Student: The target is tRNA dimethylallyltransferase from Acidobacteriota.

Target sequence: MAEAPGPIAILGPTASGKSALAVAVAARTGGAVVNGDPFQAYAGLAIGTGQPTEAERHGVPHRGYGCLDLATEVNPAGFGAQVRAWLEEGPAPVLVTGSGLYLRGIWNQLTDLPEVPPALTLRVRAWAEALGGPVLHRYLAAVDPARAADLHPNDRSRIQRALALHLATGQRPSRLLSGVIQGVPPGWRAILVLPGRERQRARVAARVRAMVRAGWRREAEAVREAGQEADLRRLKPLGYLDWLDAPRGAEARIIQATQAYAKRQGTWFRNQWPELPVWDPDAEPVEVAMARLGVA

Starting binder: MSEKTKEELKELRKISDEMFEVVELAIANGEVTSDQIYDSAILSEEAENAIEDGDPKKAKKYLRKLLNLLIEIAEANA

Structure prediction before any mutation:
């Protein structure tokens, strides 16, 4: 085999068509599709997380779908390490994900910070300037009540530094708030699959309705019947608990929430990686996406 | 739109992205309820729509609601 192409990332919101592009790319390169979405890694959640069916796979190898027990806990760093292992299992891997948080874990772009970077304190000050100091003080009081009680309410500088310290040291989210955007790693090629606004909303609605027809509610009930309801309630994959707890009107609530998340996912990728080529599957033939990825 | 408003909206986009990341990690850590997952999605979209519409007042309204949601999440996990 000639020199294998490097890894490719197909990014985009839920229901954007990113999996179909990934299959088309992998078919041309002789590679495999690799899952970068933690919820799609769980066995038993195939319908409601939108894992590709055998028909949708078109005979292309897929890795990292439906392979974890629901009891398995995932986080961005640990899941990232697992996905990197799947990427290494063969040549020409095609990563598919809609989650920027988990993508940063996969690309090893989460940073442990030994002390509060000055930039993080400036970002917390920007929150206070835009949104008001009182709400930031209430946030500090909620995350560190002892520290908040020790500070005079008018001591804005110390309140802001205390909140920045909490964000840097108390929770792994602070690694993402460091403000460092590292871009697409060397050796990778990537594309953002992003339909027009109205088409994306329609794609989400159609996808959710198809999942309901395919038996999403029965899938949720089967998890309960298998004795794994506690794991499902811990994981909270979008929509599953609605089917168990409040099935009346669940479809409409799920559509609305999924449309909102898909919008935000697309915007986040555009803001964080503005150099990414963007492909609109409803306006451009697949050959345009192939050319942007350097795939023959 | 004025240069001052353009700069304000640029900053609000950064804040919106930063808050979205904090919410996403709270979700990944299991610190949220199902209702909070839905609420965060909707509030994040509303803030983004307001930013795209060039309306910083409306964007701040929704970002404050997101921050209040973060406060609720923190209180529940204290």
């Amino acid at each position: 085999m000639a020199e294998a192409p490097g890894p490719i990332a197909i990014l985009g919101p839920t229901a954007s068509g990113k999996s179909a592009l990934a299959v088309a790319v992998a078919a041309r390169t002789g590679g495999a599709v690799v899952n970068g979405d933690p919820f799609q890694a769980y066995a038993g959640l195939a319908i409601g997380t939108g894992q590709p069916t055998e028909a949708e796979r078109h005979g292309v190898p897929h890795r990292g779908y439906g392979c974890l027990d629901l009891a398995t806990e995932v986080n961005p760093a640990g899941f990232g390490a697992q996905v990197r292992a799947w990427l290494e299992e063969g040549p020409a891997p095609v990563l598919v994900t809609g989650s920027g948080l988990y993508l940063r874990g996969i690309w090893n772009q989460l940073t442990d910070l030994p002390e509060v970077p000055p930039a993080l304190t400036l970002r917390v000050r920007a929150w206070a300037e835009a949104l008001g100091g009182p709400v930031l003080h209430r946030y500090l009081a909620a995350v560190d009540p002892a520290r908040a009680a020790d500070l005079h309410p008018n001591d804005r500088s110390r309140i802001q530094r205390a909140l920045a310290l909490h964000l840097a040291t108390g929770q792994r989210p602070s690694r993402l708030l460091s403000g460092v955007i590292q871009g697409v790693p060397p050796g990778w090629r990537a594309i953002l699959v992003l339909p027009g606004r109205e088409r994306q909303r329609a794609r989400v609605a159609a996808r959710v309705r198809a999942m309901v027809r395919a038996g999403w509610r029965r899938e949720a009930e089967a998890v309960r019947e298998a004795g794994q309801e506690a794991d499902l309630r811990r994981l909270k994959p979008l929509g599953y608990l609605d089917w168990l707890d409040a099935p009346r009107g669940a479809e409409a609530r799920i559509i609305q929430a999924t449309q909102a998340y898909a919008k935000r996912q697309g915007t986040w990728f555009r803001n964080q990686w503005p150099e990414l080529p963007v492909w609109d599957p409803d306006a451009e033939p697949v050959e345009v996406a192939m050319a942007r990825l350097g795939v023959a | 739109m004025s240069e001052k408003t353009k700069e304000e909206l640029k900053e609000l986009r950064k804040i919106s992205d930063e808050m979205f990341e904090v919410v996403e990690l709270a979700i990944a850590n299991g610190e949220v309820t199902s209702d909070q997952i839905y609420d965060s999605a909707i509030l994040s979209e509303e803030a983004e729509n307001a930013i795209e519409d060039g309306d910083p007042k409306k964007a701040k309204k929704y970002l404050r609601k997101l921050l209040n949601l973060l406060i609720e999440i923190a209180e529940a996990n204290a």

All structures and binding outcomes here are computed predictions, not measurements.

What does E48P/R64K do to the binder in the first round?

Tutor: Predicted affinity decreases sharply, so the starting design remains the incumbent. E48 in helix 2 rests against target K263 and T267, and R64 in helix 3 against target L131. The variant has no reliable placement. Proline probably disrupts the helix, though its effect cannot be separated from that of R64K.

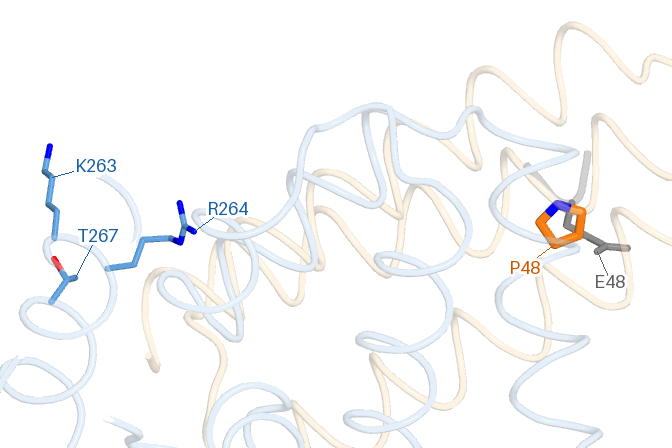
E48P beside target K263, R264 and T267, with the old side chain gray, the new one orange and target residues blue. Throughout, dashed lines are the polar contacts of just the one model drawn; the discussion ignores those that don't recur across predictions.

Student: What about F20S?

Tutor: It is predicted to bind far worse and is dropped. F20 in helix 1 nestles among target Y261, R264 and W268. Small, polar serine probably cannot cover those aromatic rings and the arginine's stem, and the binding mode becomes uncertain.

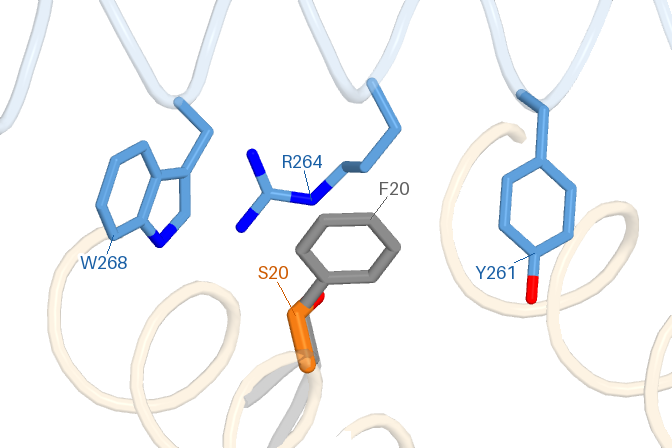
F20S overlaid on the earlier design's pose, with target Y261, R264 and W268.

Student: And V32A/N49D?

Tutor: Predicted affinity increases, and both mutations enter the incumbent. N49 in helix 2 only grazes target R197 and K263, whereas negatively charged D49 forms salt bridges to both. In the loop, A32 loses the backbone hydrogen bond to target K236, but binder G30 supplies one. Binder E45 also gains a bridge to target R197. Charge pairing is a plausible explanation, although neither mutation is tested alone.

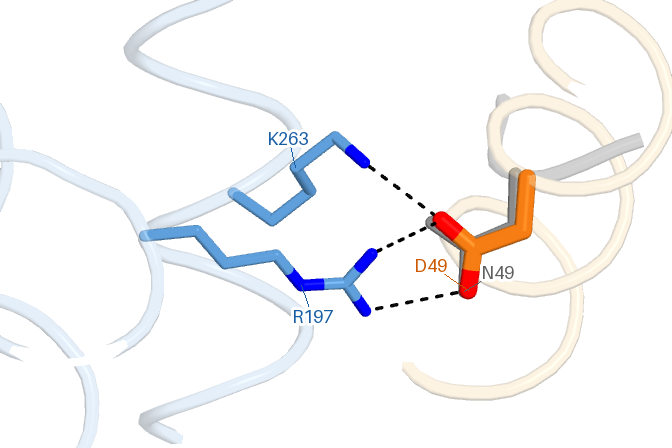
N49D with target R197 and K263.

Student: How does E24R/E75F compare with that design?

Tutor: It is predicted to bind much worse, and neither mutation stays. E24 in helix 1 touches target L101 and hydrogen-bonds to target Y261, while E75 in helix 3 meets target A142. Charge reversal or added bulk could be responsible, but the variant's placement is too uncertain to tell.

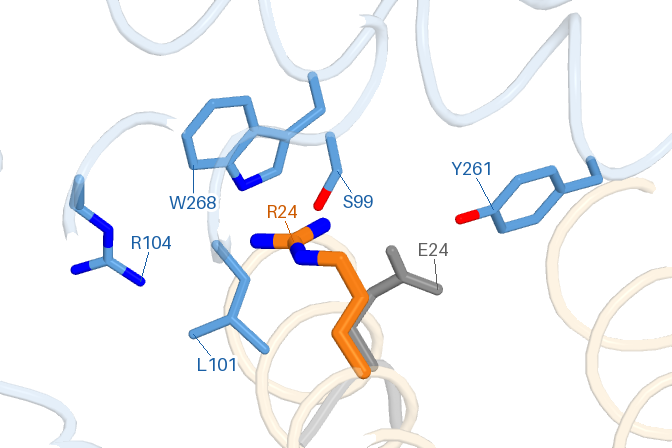
E24R overlaid on the earlier design's pose, near target L101, R104 and Y261.

Student: What happens with I15F?

Tutor: Predicted affinity decreases greatly, so I15 stays. This helix 1 residue lies against target W127, and phenylalanine additionally reaches target A126 and A130. However, binder E11 and K14 lose their contacts with target R123, including a salt bridge, and binder L70 leaves target Y139. The larger ring may gain local contact at the expense of the wider fit.

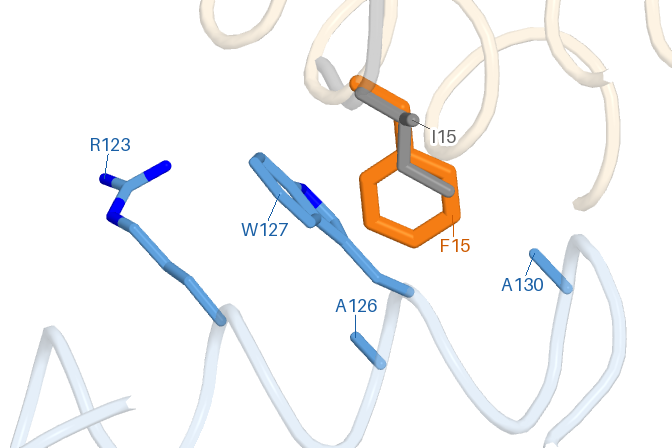
I15F with target R123, A126, W127 and A130.

Student: How does E18T/Y38H fare?

Tutor: The pair is predicted to bind worse and is set aside. In helix 1, T18 still touches target R123 and W127 but lacks glutamate's salt bridge to the first and hydrogen bond to the second. Binder E21 gains a bridge to that arginine as binder E11 loses one. In helix 2, H38 keeps a hydrogen bond to target D242 and adds one to the backbone of target R253, but loses target L238. Either shorter side chain could account for the decline.

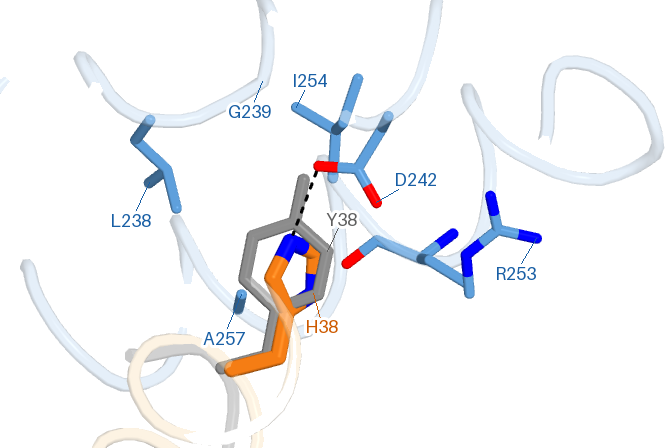
Y38H with target L238, D242, R253 and A257.

Student: What does the round with I37K/L63R show?

Tutor: A large decrease in predicted affinity, leaving the incumbent in place. I37 in helix 2 skims target K236 and L238, and L63 in helix 3 leans on target L131. No dependable complex emerges for the variant. A positive charge may be unwelcome beside the target's lysine, against its nonpolar leucine, or both.

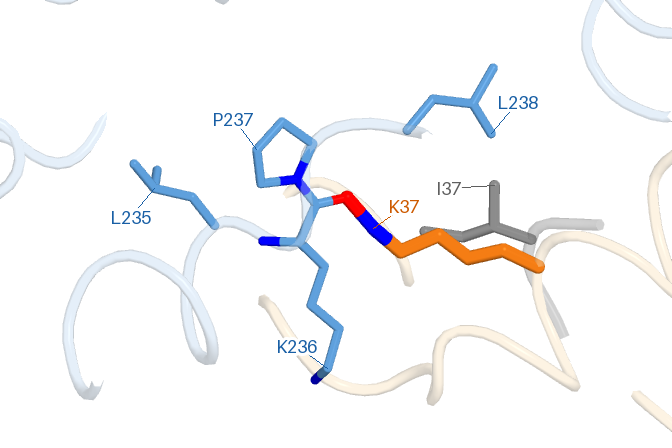
I37K with target L235, K236, P237 and L238.

Student: And I15L/L25F?

Tutor: Predicted affinity is essentially unchanged, so neither helix 1 mutation is adopted. L15 keeps target W127 and adds target A126. F25 retains target L101 and Q171 and extends to target R172 and P173. Binder E31 gains a salt bridge to target R172, while binder L70 loses target Y139. The extra contacts bring no evident net benefit.

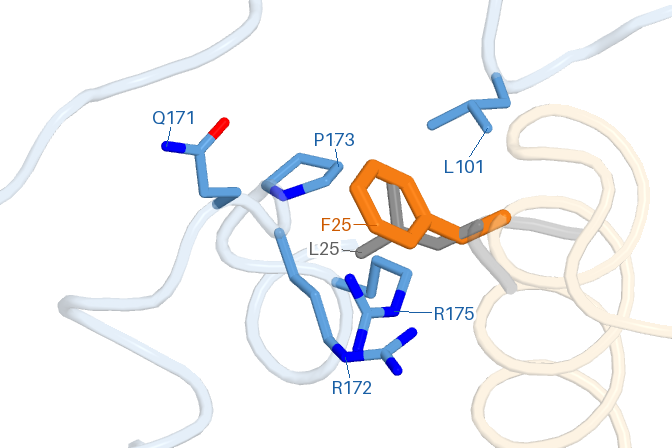
L25F with target L101, Q171, R172 and P173.

Student: What about I15M/E24W?

Tutor: That variant is predicted to bind worse and is discarded. M15 reaches beyond target W127 to target A126 and A130, as phenylalanine does. W24 lies against target G100, L101 and W268 but gives up the hydrogen bond to target Y261, and binder E21 loses a salt bridge to target R104. Lost polar pairing or crowding at position 15 may outweigh the new nonpolar contact.

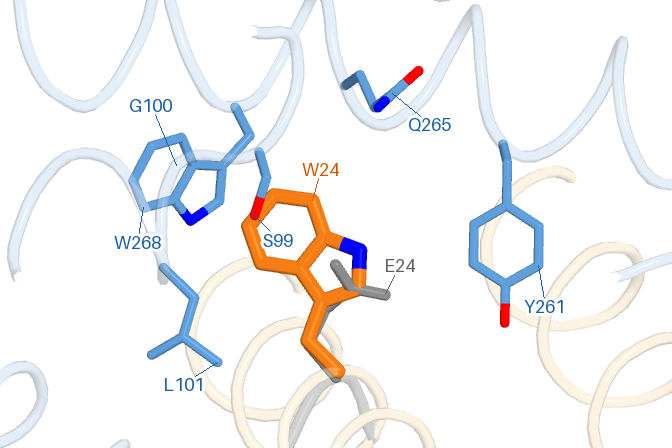
E24W with target G100, L101, Y261 and W268.

Student: How does L12F/L63K turn out?

Tutor: Predicted affinity decreases steeply, and the incumbent holds. L12 in helix 1 only brushes target A130, while L63 meets target L131; the variant's contacts cannot be trusted. Both rounds that put a positive charge at position 63 go badly, suggesting a nonpolar preference, but each includes another mutation.

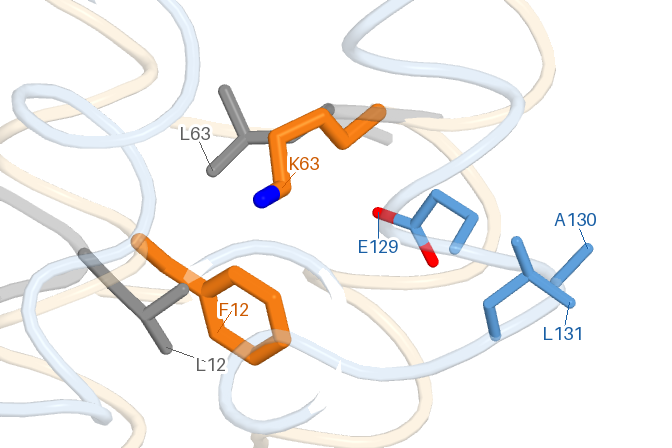
L12F/L63K with target E129, A130 and L131.

Student: What does S44W do?

Tutor: It is predicted to bind far worse, so serine stays. S44 in helix 2 sits against target R264, which binder D17 and F20 also engage. Tryptophan leaves no credible binding arrangement, probably because this crowded spot lacks room for its rings.

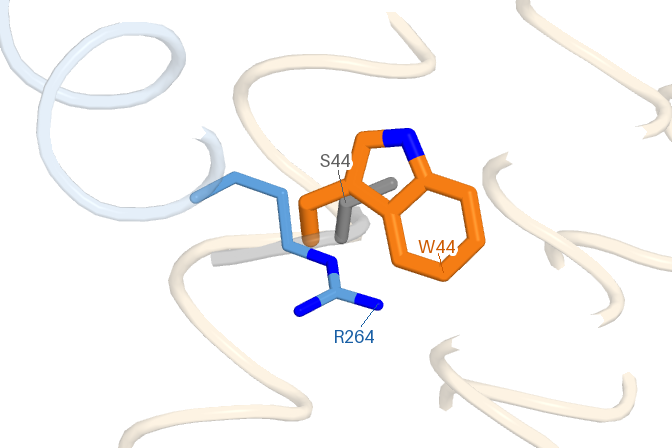
S44W with target R264.

Student: And V23A?

Tutor: Predicted affinity increases, and A23 joins the incumbent. Neither valine nor alanine at this helix 1 position makes lasting contact with the target. Elsewhere, binder M19 gains target L131 and binder L70 loses target Y139. The contacts do not readily explain the result, though alanine may favor the helix or let the bundle settle differently.

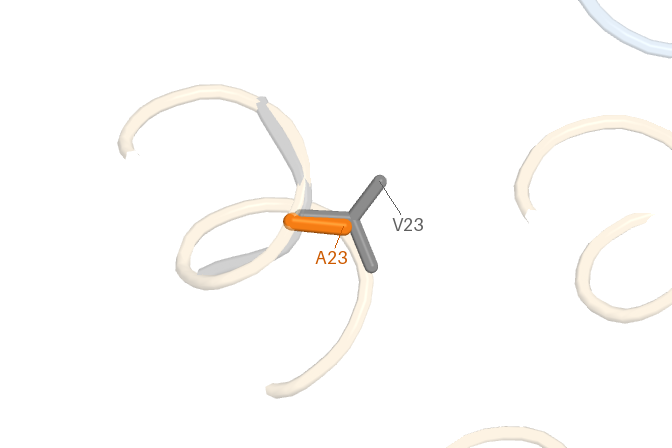
V23A, with no target residue close enough to be drawn.

Student: What comes of E31Q/E48K?

Tutor: Predicted affinity decreases substantially, and both are rejected. E48 touches target T267 and forms a salt bridge with target R264, whereas K48 holds no consistent contact. In the loop, Q31 loses a faint contact with target Q171. The binder shifts, its S16 losing hydrogen bonds to target R264 and its R13 leaving target N271. Repulsion between lysine and this positive patch is a likely contributor, though it is not isolated.

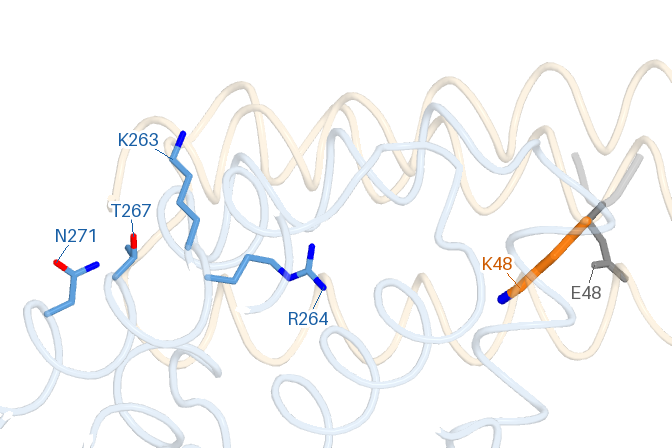
E48K with target K263, R264, T267 and N271.

Student: How about F20M?

Tutor: It is predicted to bind much worse, so F20 remains. With methionine replacing the ring that meets target Y261, R264 and W268, the binder cannot be placed reliably. Taken with F20S, this suggests that nonpolar character alone is insufficient and that the flat aromatic shape matters.

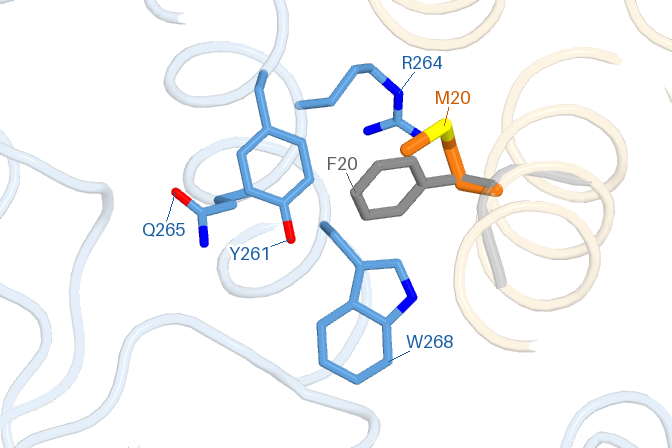
F20M overlaid on the earlier design's pose, with target Y261, R264, Q265 and W268.

Student: What is the outcome for E45R?

Tutor: Predicted affinity decreases sharply, and glutamate is kept. From helix 2, E45 forms salt bridges with target R197 and R201 and touches target A260 and K263. Arginine would presumably turn that attraction into repulsion, and the modelled complex becomes unreliable.

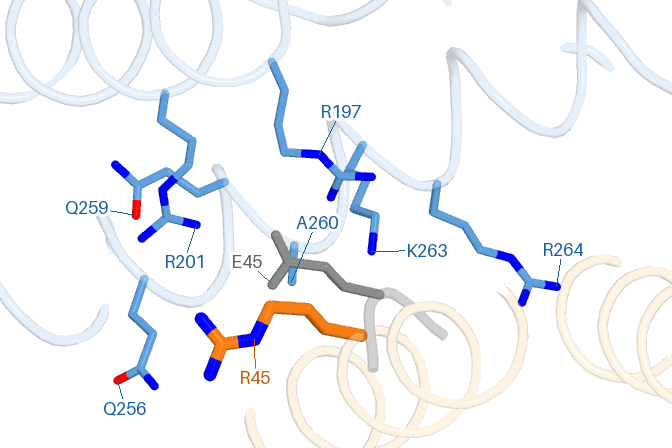
E45R with target R197, R201, A260 and K263.

Student: And A41M?

Tutor: It is predicted to bind better and becomes the incumbent. A41 in helix 2 reaches only target Y261. Methionine keeps that contact and extends to target L238 and A257, so its flexible, nonpolar chain appears to fill space that alanine leaves empty. Binder V22 also comes against target P173.

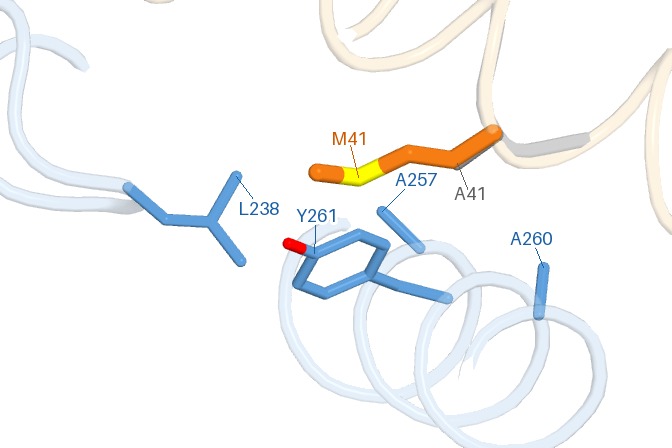
A41M with target L238, A257, A260 and Y261.

Student: What does D49Q do?

Tutor: Predicted affinity stays about level, so D49 is retained. Glutamine trades salt bridges with target R197 and K263 for a hydrogen bond to that lysine. Binder E52 picks up target R197, while binder E45 switches its bridging from target R197 and R201 to target K263. Neighboring acids seem able to compensate, so a charge at position 49 looks dispensable.

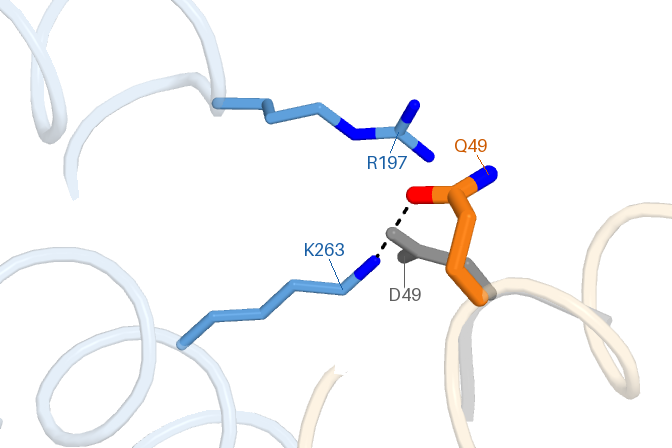
D49Q with target R197 and K263.

Student: Which design is best overall?

Tutor: The one carrying V23A/V32A/A41M/N49D. It is predicted to bind far better than the start, and its interface is modelled with confidence.

Final binder: MSEKTKEELKELRKISDEMFEVAELAIANGEATSDQIYDSMILSEEAEDAIEDGDPKKAKKYLRKLLNLLIEIAEANA

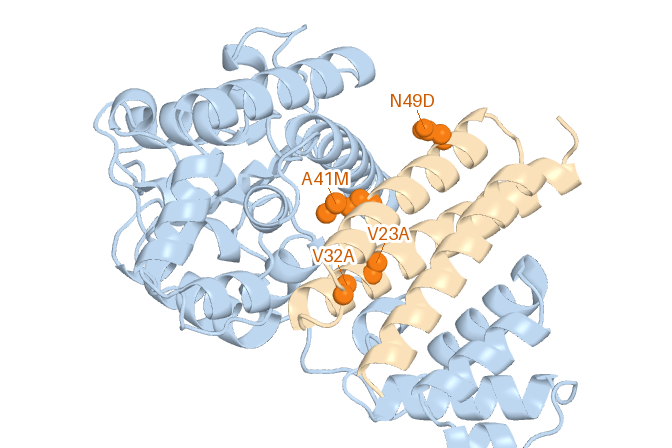
The whole final complex, with the target pale blue, the binder pale orange and side chains that differ from the start as orange spheres.

Student: What does this target want from a binder?

Tutor: The predictions favor an aromatic F20 against target Y261, R264 and W268, a longer nonpolar M41 reaching target L238 and A257, and a small residue at binder position 44. They also favor an acidic face on helix 2 opposite target R197, R201, K263 and R264. Binder E45 has the clearest support, E48 is supported only by paired mutations, and position 49 accepts aspartate or glutamine.

On helix 1, they favor a moderately sized aliphatic residue at 15 against target W127, and alanine over valine at 23, away from direct contact. More tentatively, they support keeping the polar interactions of binder E18, E24 and Y38, and nonpolar L63 against target L131.

The changes to avoid are removing the ring at 20, placing bulky aromatics at 15 or 44, and putting positive charge at 45, along with, probably, lysine or proline at 48.